The target is the FlgD Ig-like domain-containing protein.

Target sequence: MRFLNYPNPAKDNTYFTFVSSEPLKIRKVGVKIYTVNGRLIKKVTESSPDISGNFVKVYWDLKDDDGDKPSNGVYIYKVKVYYDDNSSVEKKGKLIISN

Starting minibinder sequence: GSKTFTITATVKAKSKHEAFILAQMVFQKKMEEIYDEIASLVPDPKKLMKALTKIYDGFERKLKKELEKTKFTGLQTFTVTYTFTVN

The two are predicted to dock like this:
């Protein structure tokens, strides 16, 4: 499964975008964002992701779970896609926050 | 020291919008594969963030420039090559 976040570097927001051959079978998408030392700063759960053809997008406003903007730096994200047959796939990536 | 990297993204797309997204996906995957090498060349975290920002922004500029030259008349192969130096 191919993933990106765009914009990257992110300033005000970003979208976690991936390609799916069966986008209508997606039950939900979870995104977890971590500092490079492994501290979880945000959990996004999207049960109605934006679908355009085979592209699926999940929005993040660059606010951590406390509602604050994270410091500039490199972050790790994990995207987990849940399907209606209870299967899932997971992919990691890096994003740069530069605001 | 100084090291030069070259990233080539080759994708099949039928529009500039599709080619932009797919080429960005290839670029970001390849950047993940060389991240540890870049981080070892630039151990200061603030300088690393600045270097990565320059690399990502530079690829986007190169990609947009190559797409401006490209006419899509259906599903076709599109290639962009980006070379950068890490000091």

All structures and binding outcomes described here come from computation, and none has been measured.

There is reason to expect that E32N, in the binder's first helix, makes binding to the target much stronger. Glu32 lies against target Gly93 and Lys94, forming both a salt bridge and a backbone hydrogen bond with the lysine, whereas Asn32 only grazes the strand from Lys92 to Lys94. Lost contacts do not explain a gain, but the long, charged glutamate may cost more to accommodate here than its bonds repay. The variant becomes the baseline.

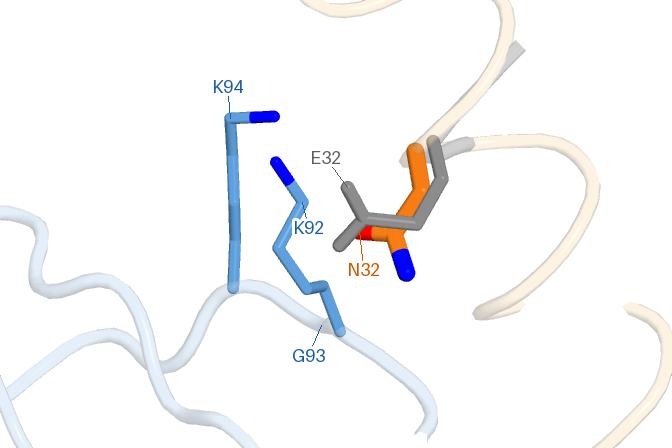
E32N is shown with the old side chain in gray, the new one in orange, and target Lys92, Gly93 and Lys94 in blue. Dashes in these pictures mark polar contacts in a single prediction; the text follows the consensus of the predictions, so the two can differ.

The binder is next modified through F20M and I21Q, both in the first helix, and its predicted affinity falls sharply. In the baseline, Phe20 rests on target Tyr6 and Ile21 on target Phe55; the variant cannot be placed reliably on the target. Giving up a ring at one position and adding polarity at the other plausibly weakens this hydrophobic packing, although the two effects cannot be separated. Neither substitution is kept.

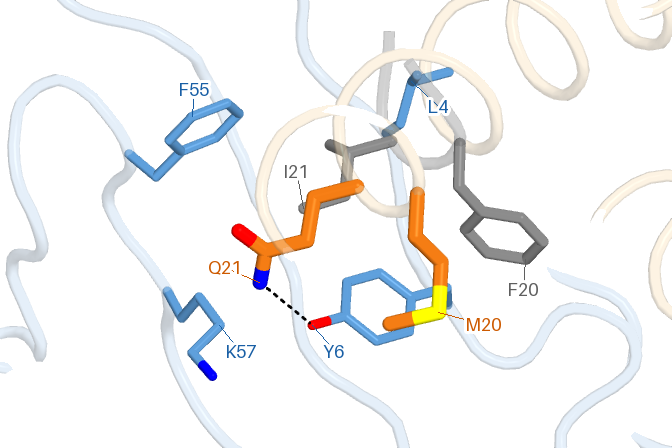
F20M and I21Q are shown with target Leu4, Tyr6, Phe55 and Lys57.

The binder with Y35W, further along the first helix, is predicted to underperform the baseline by a wide margin. Tryptophan meets the same target residues as tyrosine, Val74 and Lys94, so the contacts alone do not account for the loss. Its larger double ring may fit poorly against these strands. Tyr35 stays.

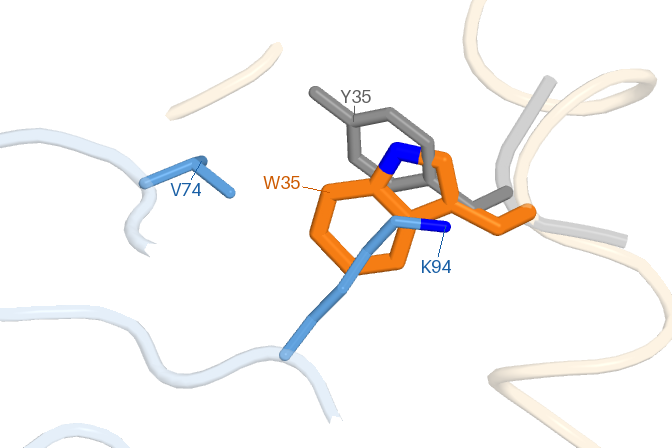
Y35W is shown beside target Val74 and Lys94.

Once N32H in the first helix is combined with Y56F in the second, binding is expected to decrease greatly relative to the baseline. Beforehand, Asn32 skims target Lys92, Gly93 and Lys94, while Tyr56 sits against target Asn8, Pro9 and Ile96. The variant yields no dependable arrangement of the complex. The bulk of histidine, the loss of the tyrosine hydroxyl, or both could be responsible, and the pair is set aside.

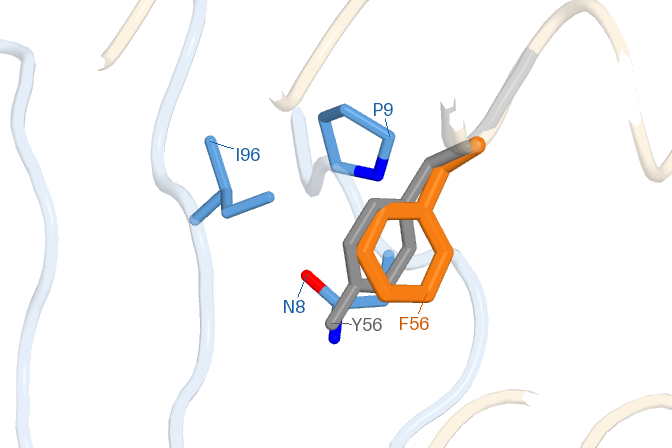
Y56F is shown near target Asn8, Pro9 and Ile96, with the variant superimposed on the earlier design's pose.

The substitution M49L, in the second helix, can be expected to strengthen binding. Met49 contacts target Asn72, Gly73 and Ile96, and leucine keeps the asparagine and glycine but no longer reaches the isoleucine. A possible explanation is that leucine, still hydrophobic but less flexible, gives up less freedom on settling where the target's loop joins a strand. M49L joins E32N in the baseline.

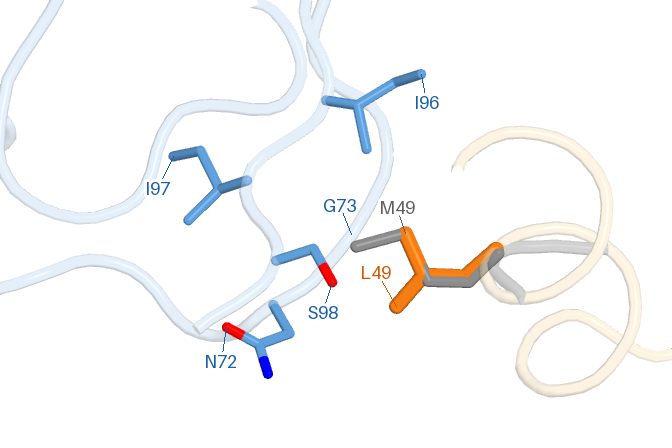
M49L is shown with target Asn72, Gly73, Ile96, Ile97 and Ser98.

With I21L the first helix is modified, and computed affinity holds steady. Both isomers lie against target Phe55, which suggests that this aromatic ring accepts an aliphatic partner with either pattern of branching. The baseline retains Ile21.

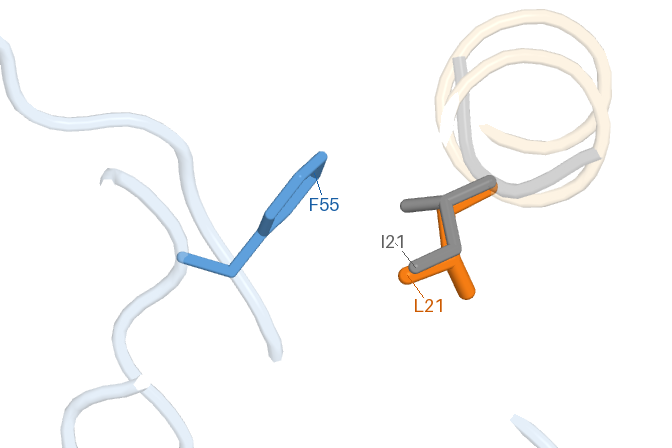
I21L is shown next to target Phe55.

The binder with Q24L in the first helix and T53V in the second is predicted to outbind the baseline. Gln24 only brushes target Leu4 and Tyr6, whereas Leu24 packs against both. Val53 keeps the contact that threonine makes with target Pro9, with a methyl group in place of the hydroxyl. Each substitution offers a more hydrophobic side chain to a largely nonpolar surface, so either or both may contribute. They are carried forward together.

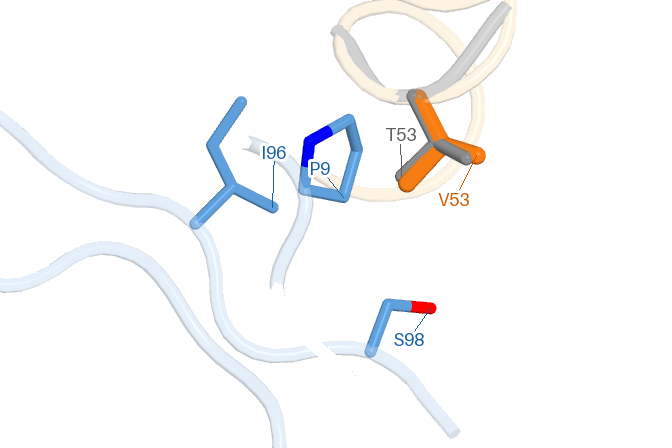
T53V is shown with target Pro9, Ile96 and Ser98.

For the Y35F variant, binding is expected to stay level with the new baseline. Phenylalanine preserves the packing of the first helix against target Val74 and Lys94, implying that the tyrosine hydroxyl adds little. The substitution is not adopted.

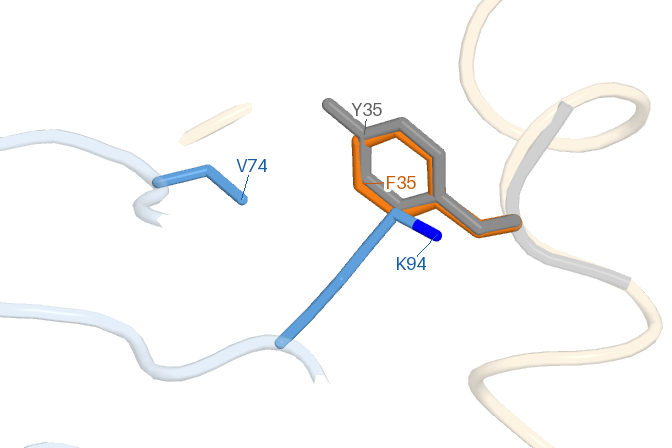
Y35F is shown alongside target Val74 and Lys94.

There is reason to expect that V53F, in the second helix, weakens binding. Valine rests on target Pro9, and phenylalanine extends from there to target Ile96 and Ser98. The wider contact brings no benefit, perhaps because so large a ring disturbs the seating of the helix against the proline's loop. Val53 remains.

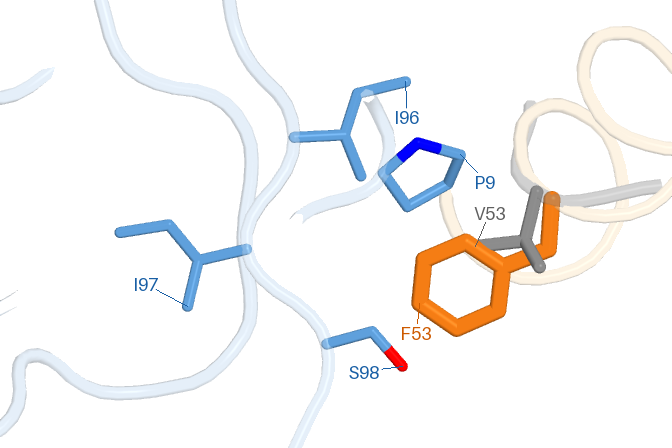
V53F is shown with target Pro9, Ile96, Ile97 and Ser98.

The next step modifies the second helix through E60D, and predicted affinity is essentially unchanged. Glu60 lies against target Tyr6 and forms a hydrogen bond to it, while aspartate, shorter by a methylene group, scarcely reaches it. That bond therefore appears dispensable, possibly because water can satisfy the same groups. The baseline keeps Glu60.

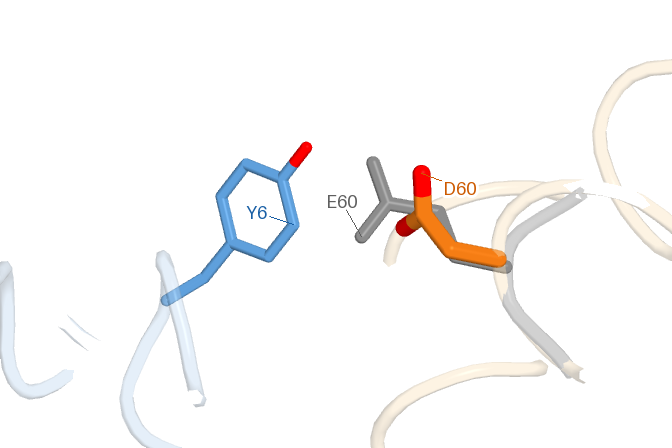
E60D is shown beside target Tyr6.

The binder with Y35T matches the baseline in modelled affinity. The small threonine stays in contact with target Lys94 but loses Val74. Nearby, binder Asn32 now packs against target Gly93, and binder Asp36 forms a salt bridge with target Lys94. These gains may offset the missing ring, but with no net advantage the substitution is not retained.

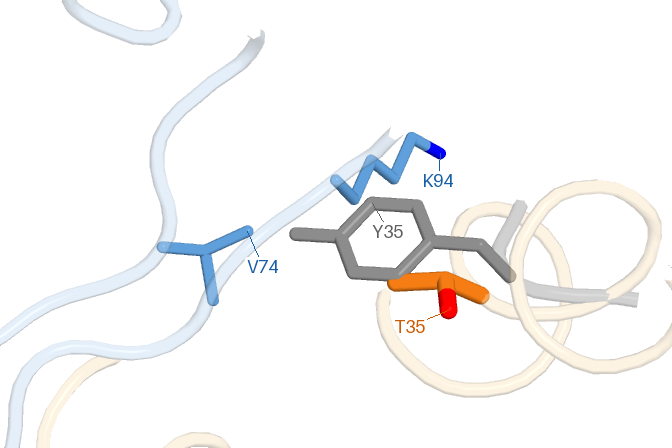
Y35T is shown with target Val74 and Lys94.

Once N32S is introduced into the first helix, binding is expected to remain about the same. Asparagine makes glancing contact with target Lys92, Gly93 and Lys94, and serine with Lys94 alone. This fits the inference that the position is well served by a small, neutral side chain that hardly engages the strand. Asn32 is kept.

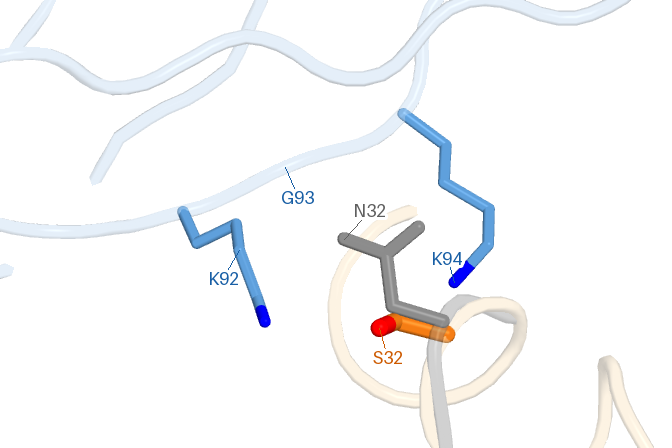
N32S is shown opposite target Lys92, Gly93 and Lys94.

H17E, in the first helix, is expected to make binding neither stronger nor weaker. Neither histidine nor glutamate has a lasting contact with the target, so the added negative charge presumably has little to attract or repel. The baseline is unchanged.

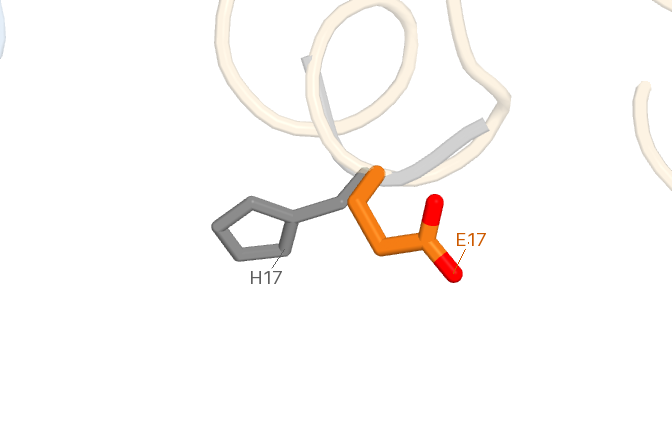
H17E is shown with no target residue near enough to be drawn.

When the second helix is modified through Y56H, computed affinity holds level. Tyrosine contacts target Asn8, Pro9 and Ile96, and histidine keeps the proline and isoleucine while losing the asparagine. A smaller, more polar ring thus seems sufficient to cover these nonpolar side chains. Tyr56 stays in the baseline.

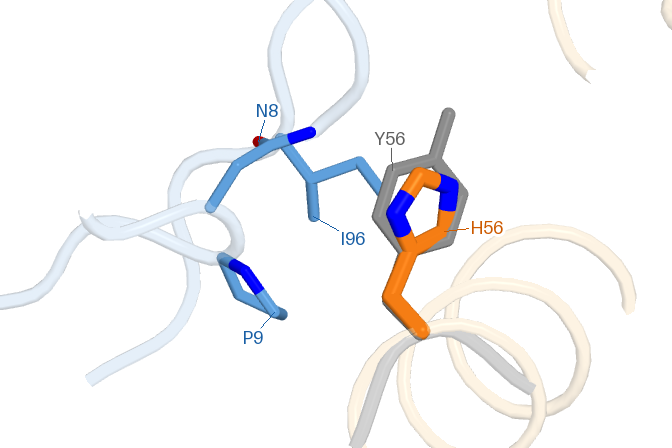
Y56H is shown with target Asn8, Pro9 and Ile96.

The binder with V80L, in its own second strand, is predicted to match the baseline. Neither valine nor leucine engages the target consistently, and a conservative hydrophobic exchange outside the interface would have little obvious means of affecting it. Val80 is retained.

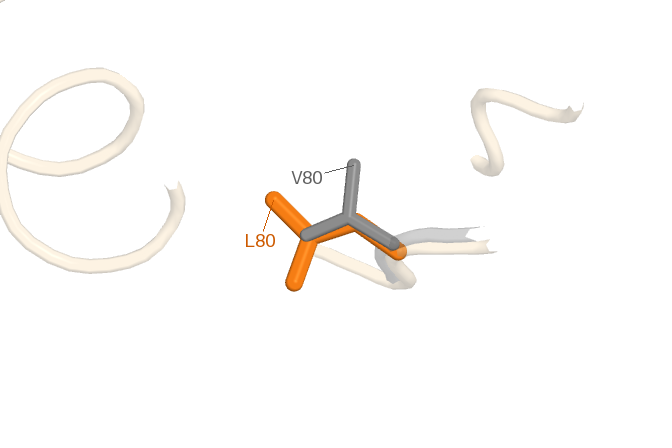
V80L is shown without target residues, none being close enough to draw.

In the Y35M variant, binding is expected to stay on a par with the baseline. Like threonine, methionine keeps target Lys94 and gives up Val74, while binder Asn32 closes on target Gly93 and binder Asp36 pairs with the charge of Lys94. Binder Gln28 also gains a hydrogen bond to target Asn8. Other residues again appear to compensate for the absent ring, and the substitution is not carried forward.

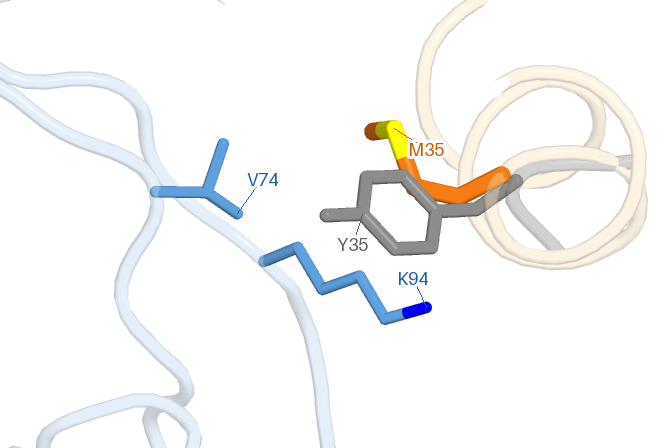
Y35M is shown near target Val74 and Lys94.

There are grounds to expect that Y35Q and Y56N, one in each helix, together make binding weaker. Gln35 retains target Lys94 but not Val74, and binder Asp36 again forms a salt bridge to the lysine. Asn56 trades the ring's packing against target Asn8, Pro9 and Ile96 for a hydrogen bond to Asn8. Since position 35 tolerates a similar loss with threonine or methionine, uncovering Pro9 and Ile96 is the likelier cause, though this step does not isolate it. Both tyrosines remain.

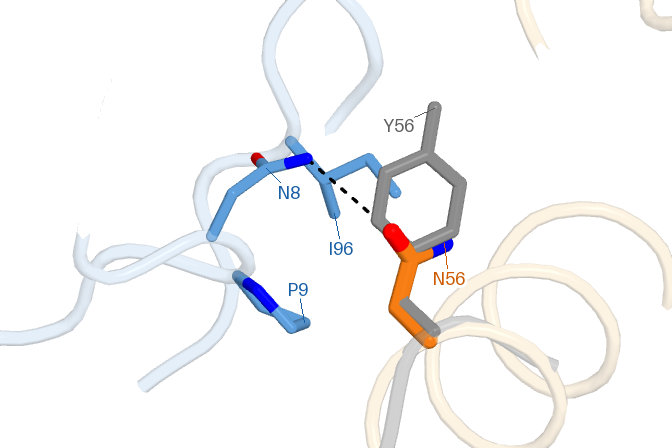
Y56N is shown beside target Asn8, Pro9 and Ile96.

The binder is modified through D57I, in the second helix, and its predicted affinity holds steady. Aspartate and isoleucine alike only graze target Pro9, so the position is probably too peripheral for added hydrophobicity to matter. Asp57 is kept.

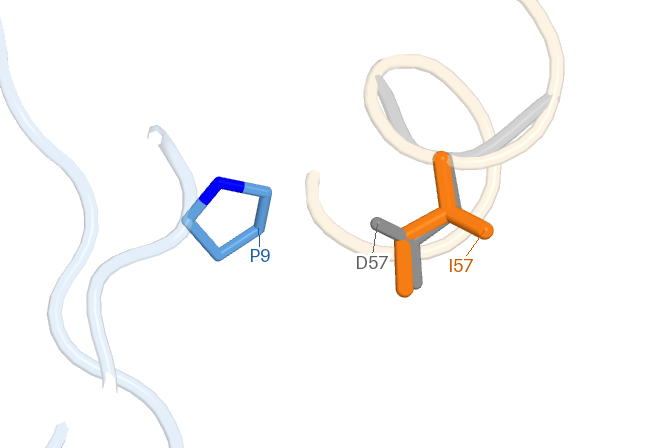
D57I is shown next to target Pro9.

The best design overall carries Q24L, E32N, M49L and T53V. It is predicted to bind far more strongly than the starting design, and its interface is modelled with confidence.

Its sequence is: GSKTFTITATVKAKSKHEAFILALMVFQKKMNEIYDEIASLVPDPKKLLKALVKIYDGFERKLKKELEKTKFTGLQTFTVTYTFTVN

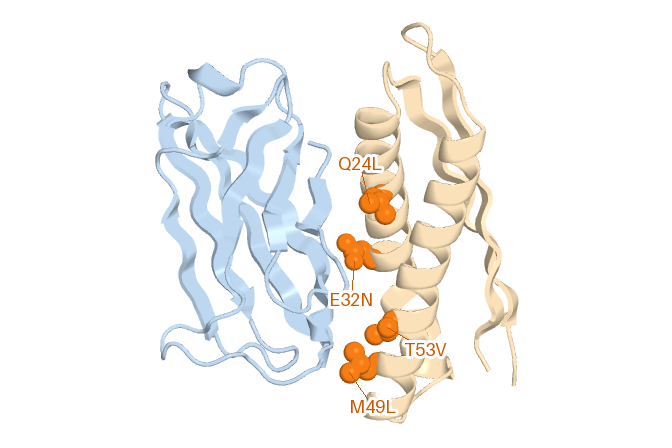
The whole final complex is shown with the target in pale blue, the binder in pale orange, and the side chains that differ from the start as orange spheres.

Taken together, the predictions favor a binder that presents a largely hydrophobic face on two helices. On the first, Phe20 and Leu24 meet target Tyr6, with Leu24 also reaching Leu4, while binder Glu18, Ile21 and Leu22 gather around target Phe55; leucine serves equally at position 21. Binder Met25 spans target Arg2 to Leu4, Thr17 to Val19, and Phe55, and binder Gln28 forms a hydrogen bond to the backbone of target Asn5, although the importance of these two is inferred from contacts alone. Opposite target Gly93 and Lys94, position 32 does best with a small, neutral residue such as asparagine or serine, while position 35 accepts tyrosine, phenylalanine, threonine or methionine.

On the second helix, the predictions favor leucine at position 49 against target Asn72 and Gly73, a compact residue such as valine at 53 against target Pro9, and a tyrosine or histidine ring at 56 over target Pro9 and Ile96. They are indifferent to the substitutions tried at binder positions 17, 57, 60 and 80. They argue against glutamate at 32, tryptophan at 35 and phenylalanine at 53, and against three pairs whose members are not tested singly: F20M with I21Q, N32H with Y56F, and Y35Q with Y56N. On this target, a side chain of suitable size and polarity appears to do more for predicted binding than one that simply makes additional contacts.